Researcher: The site on this isochorismatase-like domain-containing protein from Actinomycetes mixes prolines, leucines and aromatic rings with charged side chains. How does a 69-residue minibinder cover the greasy parts while accommodating the polar ones?

The target sequence is MTAVWDEFVPSGELERLRASGFGSEVELGERPCLLVIDVTLSFIDTSYPTGCGQVGWDRLPAIVSLLETARARGIPRVLTAGSPADAEFVGGAVKLSQDRDTARLVHGAPFPPELTPREDEYVVHKAKASAFFGTPLLTYLTRHRIDSLIVAGTTTSGCVRASVVDAASHGYRVLVAEDACFDRSPFAHAANLFDIEVKYGSVVDTARANELMGTR

The starting binder is RFRVSDYDPETQALLRRSKQVFREMGKTPPGSPRRNELSAELVDLVRRLIARGVYEIPPQYLDKEGDDV

A model of the two together, with the target as the first chain:
């Protein structure tokens, strides 16, 4: 089985880390939640300055598949996005957009039609990389007695990575569906999935994630 | 919460067109040339709406507010 990071990570490195006690498998819990991070038109379509391009369109069917499975099984679903209010945070420590109207365009962008949220799905508007930072996400997960997350979305190196680290820090078991995540750089995508596998959760594909949700 | 009829006629036209374009996007395969054309048109419409101070109403939610289309 070829891992997504094999092109970049020296042969035997993961095996050595596992021999040292890192990288043990994380299993999905009894009460999972699907977390879809920032899959809005602005991070896919290159008509937006932030668009990841064709890779985002190519990964969208896998993300839709996870959402449809979670819907069919009654598994709680959270989708994150920005908002036009994020224009108030441009400049200073923010590395995106100098222009308030551009920030409104990017952070106010809709979900793709295929990911239009239902009324029983929780849309979290976040201004920062981690879905946990400055949002009610932790309260939601606690109230719904969630014990584990399946994570998809973008970017693998940015909002996905940051959110996975925070989820693991709060004690959630985390599975990341690698073929339902995307990034602009294949290197950044692979490197961050490798780090997740070693330190924060388990990297799976969408087929495995759907199989696991199907037994819940 | 937002009604298209609350805006001036030019803004109403932009909102209705953006909704139409978004609907048409849903009929196309992701990443197809047609999807890319529609998405680029949507971006242009949204830029025009932002220039008019209208940026809190994503096109995917317009029908949920009871607006006629």
């Amino acid at each position: 089985m070829t891992a997504v990071w094999d092109e970049f990570v020296p042969s035997g490195e993961l095996e050595r880390l596992r021999a040292s006690g890192f990288g043990s498998e994380v299993e999905l819990g009894e009460r999972p939640c699907l977390l879809v991070i920032d899959v809005t038109l602005s991070f896919i379509d290159t008509s937006y300055p932030t668009g990841c391009g064709q890779v985002g369109w190519d990964r969208l069917p896998a993300i839709v598949s996870l959402l449809e499975t979670a819907r069919a099984r009654g598994i709680p679903r959270v989708l994150t996005a920005g908002s036009p209010a994020d224009a108030e945070f441009v400049g200073g420590a923010v590395k995106l957009s100098q222009d308030r109207d551009t920030a409104r365009l990017v952070h106010g962008a809709p979900f793709p039609p295929e990911l239009t949220p239902r009324e029983d799905e929780y849309v979290v508007h976040k201004a920062k990389a981690s879905a946990f930072f400055g949002t009610p996400l932790l309260t939601y997960l606690t109230r719904h007695r969630i014990d584990s997350l399946i994570v998809a979305g973008t970017t693998t190196s940015g909002c996905v990575r940051a959110s996975v680290v925070d989820a693991a820090s709060h004690g959630y078991r985390v599975l990341v569906a690698e073929d339902a995540c995307f990034d602009r750089s294949p290197f950044a995508h692979a490197a961050n999935l490798f780090d997740i596998e070693v330190k924060y959760g388990s990297v799976v594909d969408t087929a495995r994630a759907n199989e696991l949700m199907g037994t819940r | 919460r937002f009604r298209v009829s609350d805006y001036d006629p030019e803004t109403q036209a932009l909102l209705r067109r953006s909704k139409q374009v978004f609907r048409e996007m849903g009929k196309t395969p992701p990443g197809s040339p047609r999807r890319n054309e529609l998405s680029a048109e949507l971006v242009d419409l949204v830029r025009r709406l932002i220039a008019r101070g209208v940026y809190e109403i994503p096109p995917q939610y317009l029908d949920k507010e009871g607006d006629d289309v």

Modeller: The structures and binding outcomes here are all computational estimates, and none has been measured. At the start, the binder's first helix lies against the target's Pro110 and Pro113, its second runs past the target's Asp45 and Leu105, and its third meets the target's loop around Phe111. Each step mutates the best design so far, the template, and is compared with it.

Researcher: In the model, does serine 39 to glutamate, in the binder's second helix, tighten or loosen the complex?

Modeller: It loosens the modelled complex greatly. Ser39 hydrogen-bonds to the target's Asp45. Glutamate reaches the target's Trp57 but trades that bond for a negative charge beside Asp45, so repulsion is the likely cause.

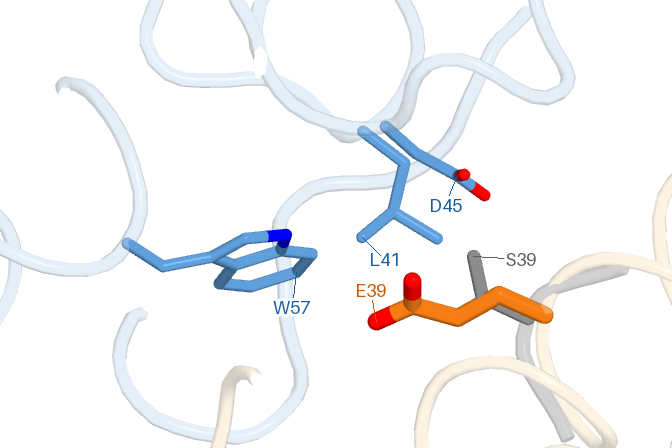
Serine 39 to glutamate near the target's Leu41, Asp45 and Trp57, with the old side chain gray, the new one orange and target residues blue. Dashes in these pictures mark polar contacts in a single prediction; some don't hold up in repeat predictions, and the text doesn't count them.

Researcher: How would binding shift with alanine 40 to glutamate, next door?

Modeller: It is predicted to stay about the same. Ala40 only grazes the target's Asp45 and Ser47, and glutamate just brushes Ser47. The binder's Met25 loses the target's Pro113, at no evident cost. Acid seems tolerable at this more peripheral position.

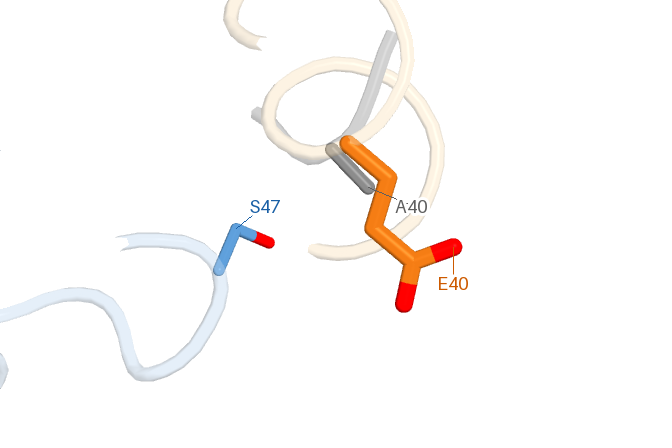
Alanine 40 to glutamate, with the target's Ser47.

Researcher: Tell me if leucine 42 to isoleucine, in the same helix, compromises binding.

Modeller: Yes, predicted binding is weaker. Leu42 lightly touches the target's Leu41 and Pro110, and isoleucine keeps only the former. Such faint contacts explain little, though branching next to the backbone may suit the helix less well.

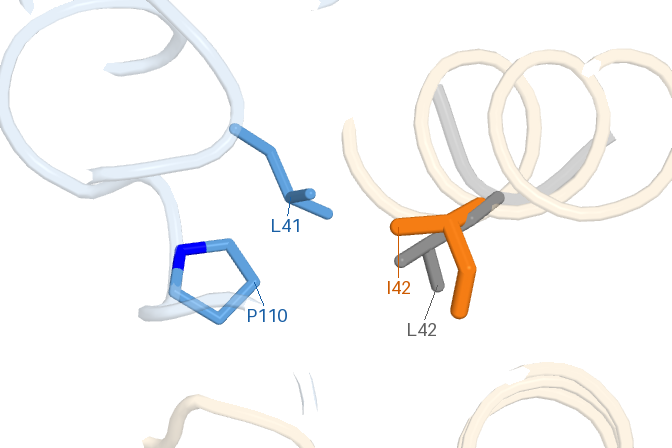
Leucine 42 to isoleucine, with the target's Leu41 and Pro110.

Researcher: In what direction, if any, would valine 43 to tryptophan move binding?

Modeller: Predicted binding stays roughly put. Both side chains lie against the target's Ser47, Tyr48 and Leu105, and tryptophan adds a hydrogen bond to the Ser47 backbone. The binder's Asn36 and Ala40 backbone also gain bonds, to the target's Trp57 and Asp45. There seems to be room for bulk, but no reward.

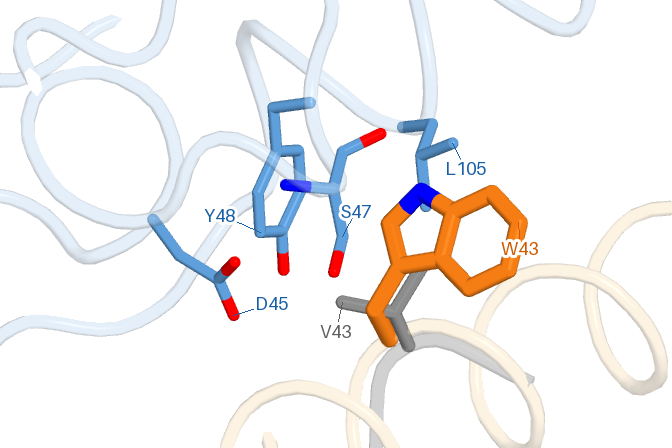
Valine 43 to tryptophan, with the target's Asp45, Ser47, Tyr48 and Leu105.

Researcher: Is valine 46 to alanine, a turn further along, harmful or helpful?

Modeller: It is roughly neutral in the prediction. Val46 rests against the target's Leu105, which alanine hardly reaches. The binder's Val43, Arg47 and Ile50 also cover that leucine, perhaps making this contact dispensable.

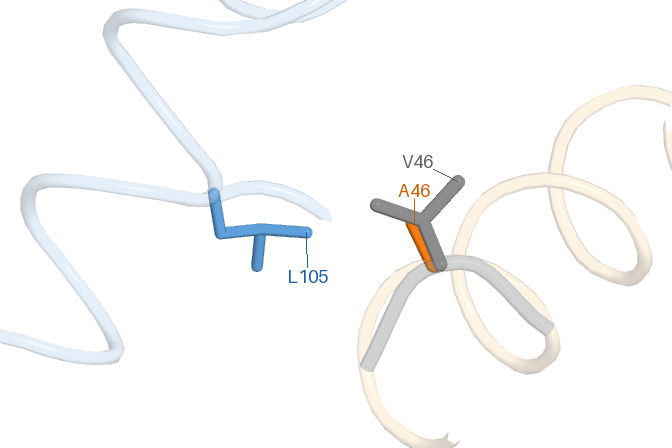
Valine 46 to alanine, with the target's Leu105.

Researcher: Is a variant with glycine 26 to arginine, threonine 28 to asparagine and tyrosine 55 to valine better, worse or the same?

Modeller: It is predicted to be far worse. Arg26, in the first helix, gains contact with the target's Pro113, while Asn28 in the following loop loses a faint touch on the target's Glu114. In the next loop, valine largely gives up the tyrosine ring's contact with the target's Pro84 and Arg104. The binder's Gln60 also loses its bond to the target's Thr116. The blame cannot be assigned to one mutation.

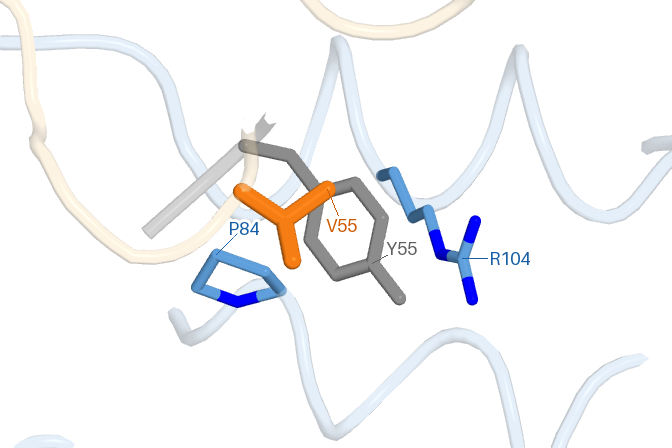
Tyrosine 55 to valine, with the target's Pro84 and Arg104.

Researcher: Does proline 59 to glutamine, in the third helix, tighten or loosen the modelled complex?

Modeller: It tightens it, in the model, and becomes the template. Pro59 meets only the target's Pro110. Glutamine also reaches the target's Phe111 and Pro117, and hydrogen-bonds to its Phe111 backbone and Thr116, which proline's side chain cannot do. The pose adjusts too: the binder's Gln60 gives up the Phe111 bond and Tyr55 leaves the target's Pro84, while the binder's Phe22 and Leu62 gain the target's Pro112 and Pro110, respectively. A long, neutral amide seems well suited to this loop.

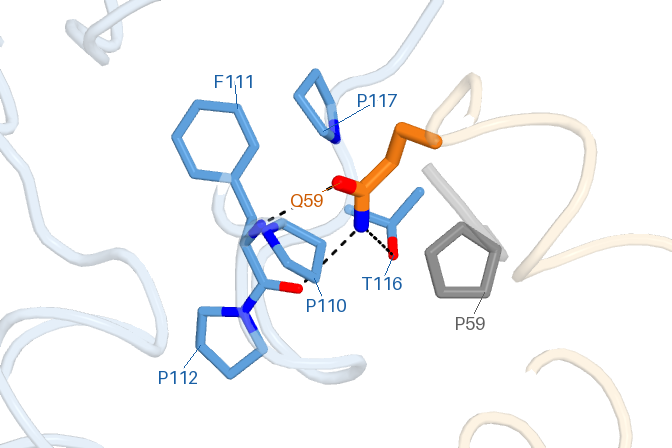
Proline 59 to glutamine, with the old binder laid onto the new pose, beside the target's Pro110, Phe111, Thr116 and Pro117.

Researcher: How would binding shift with phenylalanine 22 to isoleucine, valine 43 to leucine and tyrosine 55 to glutamate?

Modeller: It is expected to weaken sharply. In the first helix, Ile22 keeps the target's Pro113 but loses Pro110 and Pro112. Leu43 keeps valine's partners. Glu55 swaps contact with the target's Arg104 for a bond to its Ala85 backbone. Losing the aromatic rings is a plausible cause, but neither loss is isolated.

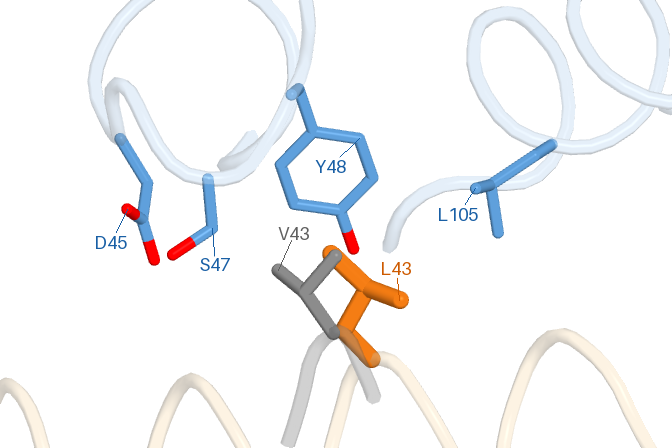
Valine 43 to leucine, with the target's Asp45, Ser47, Tyr48 and Leu105.

Researcher: Tell me if phenylalanine 22 to tyrosine, asparagine 36 to lysine and serine 39 to asparagine together compromise binding.

Modeller: They don't; predicted binding strengthens, and this becomes the template. Tyr22 keeps the target's Pro110 and Pro113, loses Pro112, and adds a hydrogen bond to the target's Phe111 backbone, something its hydroxyl makes possible. In the second helix, Lys36 bonds to the target's Gln54 where asparagine bonded to Trp57. Asn39 rests against the target's Asp45 without serine's bond. Elsewhere, the binder's Ala40 backbone gains a bond to the target's Ser47, and Gln59 loses its bond to the target's Thr116. The credit belongs to the set.

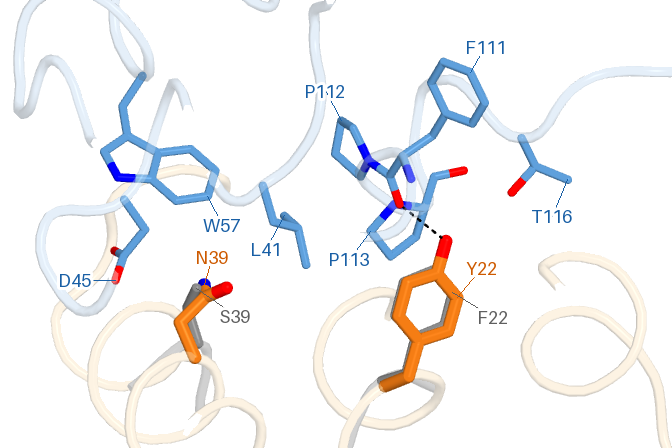
Phenylalanine 22 to tyrosine and serine 39 to asparagine, with target residues including Asp45, Trp57, Phe111 and Pro113.

Researcher: In what direction would tyrosine 55 to histidine move binding?

Modeller: In neither, to any clear degree, by the prediction. Histidine still lies against the target's Arg104 and adds a hydrogen bond to it, while the binder's Ala40 loses its backbone bond. A smaller flat ring seems sufficient.

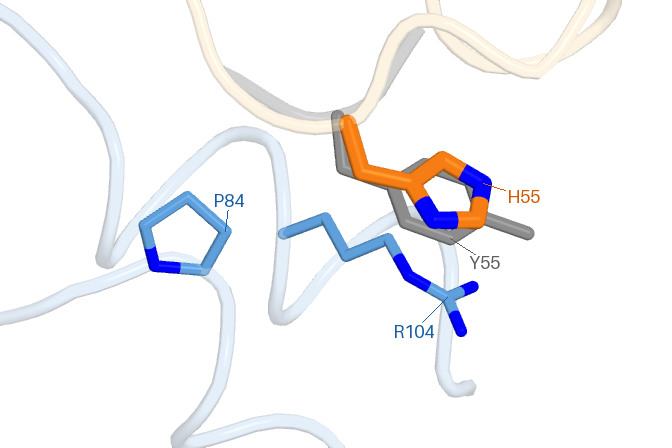
Tyrosine 55 to histidine, with the target's Pro84 and Arg104.

Researcher: Are tyrosine 22 to histidine, alanine 40 to arginine and valine 43 to isoleucine jointly harmful or helpful?

Modeller: Very harmful to the predicted complex. His22 keeps the bond to the target's Phe111 backbone but loses Pro110, as does the binder's Gln59. Arg40 lacks the backbone bond to the target's Ser47, and Ile43 keeps valine's partners. The binder's Pro30 also leaves the target's Trp57. Uncovering Pro110 may matter, though these mutations are not separated.

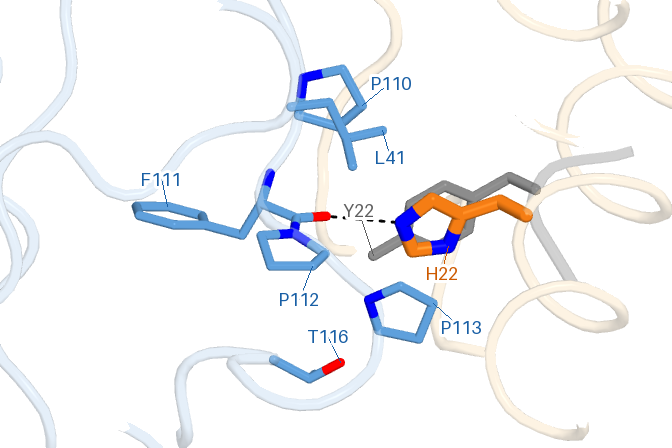
Tyrosine 22 to histidine, with target residues including Pro110, Phe111 and Pro113.

Researcher: Is glutamate 56 to aspartate, in the loop before the third helix, better, worse or the same?

Modeller: About the same, as computed. The shorter acid keeps the charge but scarcely reaches the target's Pro84, which glutamate lies against. That contact appears to contribute little.

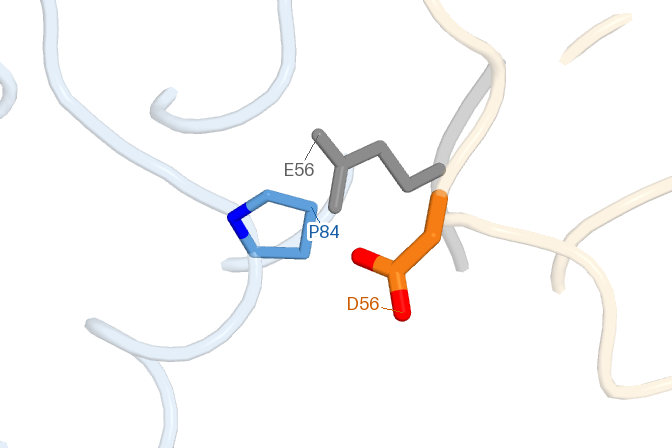
Glutamate 56 to aspartate, with the target's Pro84.

Researcher: In the model, does tyrosine 22 to tryptophan tighten or loosen the complex?

Modeller: It loosens the modelled complex. Tryptophan retains the target's Pro110 and Pro113 and the Phe111 backbone bond, so its own contacts don't explain this. However, the binder's Gln59 loses Pro110, and its Asp63 loses a hydrogen bond to the target's Thr116. The larger ring may disturb the third helix.

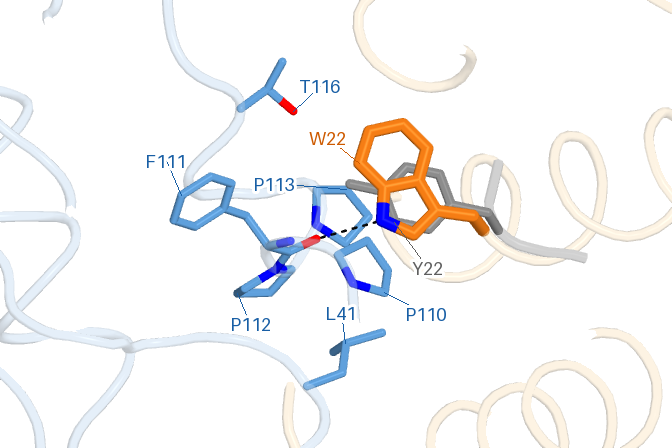
Tyrosine 22 to tryptophan, with target residues including Pro110, Phe111, Pro113 and Thr116.

Researcher: How would binding shift with tyrosine 55 to phenylalanine?

Modeller: It is expected to change little, if at all. The ring still rests against the target's Arg104, so the hydroxyl looks unnecessary.

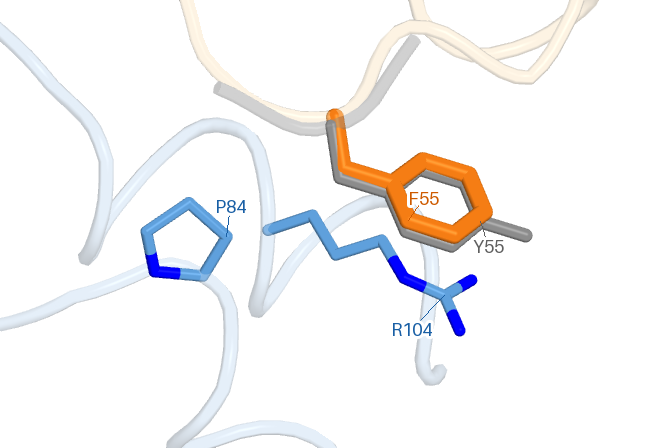
Tyrosine 55 to phenylalanine, with the target's Pro84 and Arg104.

Researcher: Tell me if leucine 42 to glutamine, isoleucine 50 to glutamate and glutamine 59 to lysine compromise binding.

Modeller: Yes, severely, according to the prediction. The binder cannot be placed reliably, so its new contacts are unknown. In the template, Leu42 skims the target's Leu41, Tyr48 and Pro110, Ile50 sits against its Asp101, Arg104 and Leu105, and Gln59 holds the Phe111 loop. Replacing greasy side chains, placing an acid near Asp101 or removing the amide could each contribute.

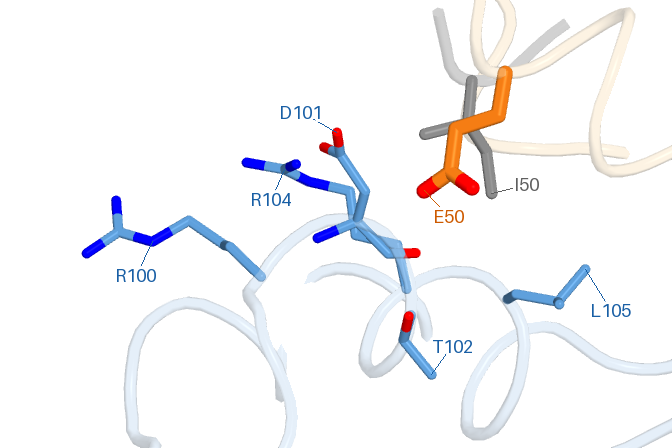
Isoleucine 50 to glutamate, with target residues including Asp101, Arg104 and Leu105.

Researcher: Which way would alanine 40 to glycine move binding?

Modeller: Predicted binding holds about level. Glycine loses the backbone bond to the target's Ser47 and only brushes that residue, again suggesting that this position carries little.

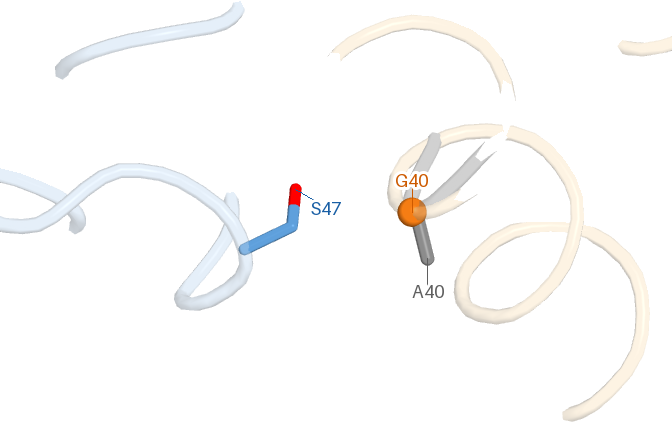
Alanine 40 to glycine, with the target's Ser47.

Researcher: Is it harmful or helpful to combine tyrosine 22 to arginine, asparagine 39 to leucine and arginine 47 to histidine?

Modeller: It is predicted to be very harmful, and no trustworthy arrangement of the complex emerges. The mutations remove the ring against the target's Pro110 and Pro113, the polar neighbor of its Asp45, and the long second-helix side chain against its Leu105. Any of these could be responsible.

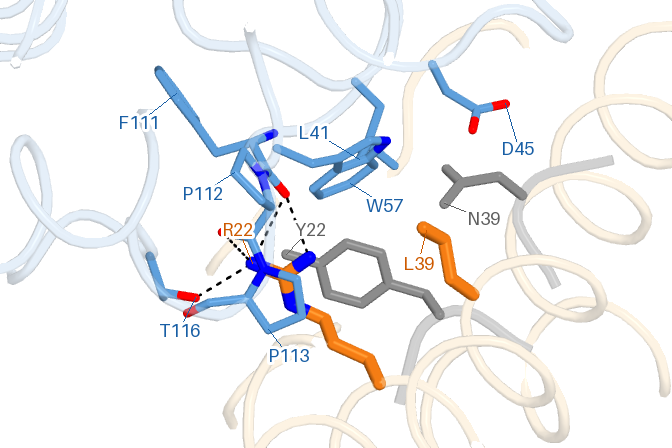
Tyrosine 22 to arginine and asparagine 39 to leucine, with target residues including Asp45, Trp57, Phe111 and Pro113.

Researcher: Is glutamine 59 to leucine better, worse or the same as the template?

Modeller: Worse, in the prediction. Leucine only grazes the target's Pro110, giving up Phe111, Pro117 and the backbone bond. The binder's Leu62 and Asp63 also lose the target's Pro110 and Thr116. As with proline, a nonpolar side chain seems unable to anchor this helix as the amide does.

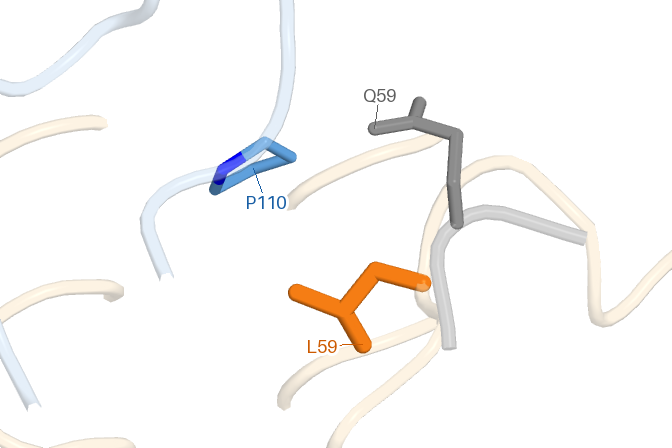
Glutamine 59 to leucine, with the old binder laid onto the new pose, beside the target's Pro110.

Researcher: Which design comes out best overall?

Modeller: The one carrying proline 59 to glutamine, phenylalanine 22 to tyrosine, asparagine 36 to lysine and serine 39 to asparagine. It is predicted to bind far better than the start, with a confidently modelled interface.

Its sequence is RFRVSDYDPETQALLRRSKQVYREMGKTPPGSPRRKELNAELVDLVRRLIARGVYEIPQQYLDKEGDDV

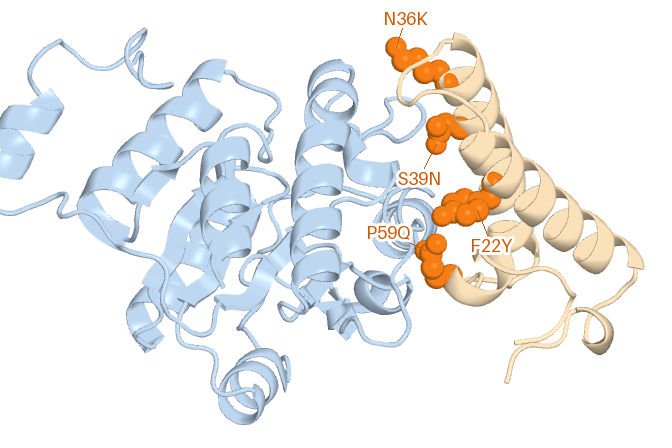
The whole final complex, with the target pale blue, the binder pale orange and side chains that differ from the start as orange spheres.

Researcher: What does this target want from a binder?

Modeller: The predictions favor covering the target's Pro110 to Pro117 loop while hydrogen-bonding to its Phe111 backbone. Glutamine at binder position 59 has the clearest support, and tyrosine at 22 does better than tryptophan. Beside them, the binder's Asp63 bonds to the target's Thr116, while the binder's Arg35 and Lys64 pair with the target's Glu114 and Glu119, though none of these is mutated.

Along the binder's second helix, the best design has lysine at 36, a neutral polar residue at 39, leucine at 42, and nonpolar side chains at 43 and 50 against the target's Leu105. At binder position 55, tyrosine, phenylalanine and histidine serve about equally against the target's Arg104. Positions 40, 43, 46 and 56 tolerate the single mutations made there.

The predictions argue against isoleucine at 42, leucine or proline at 59 and, most strongly among single mutations, glutamate at 39 beside the target's Asp45. Giving up the ring at 22 or 55 also looks risky, although that evidence comes only from combined mutations.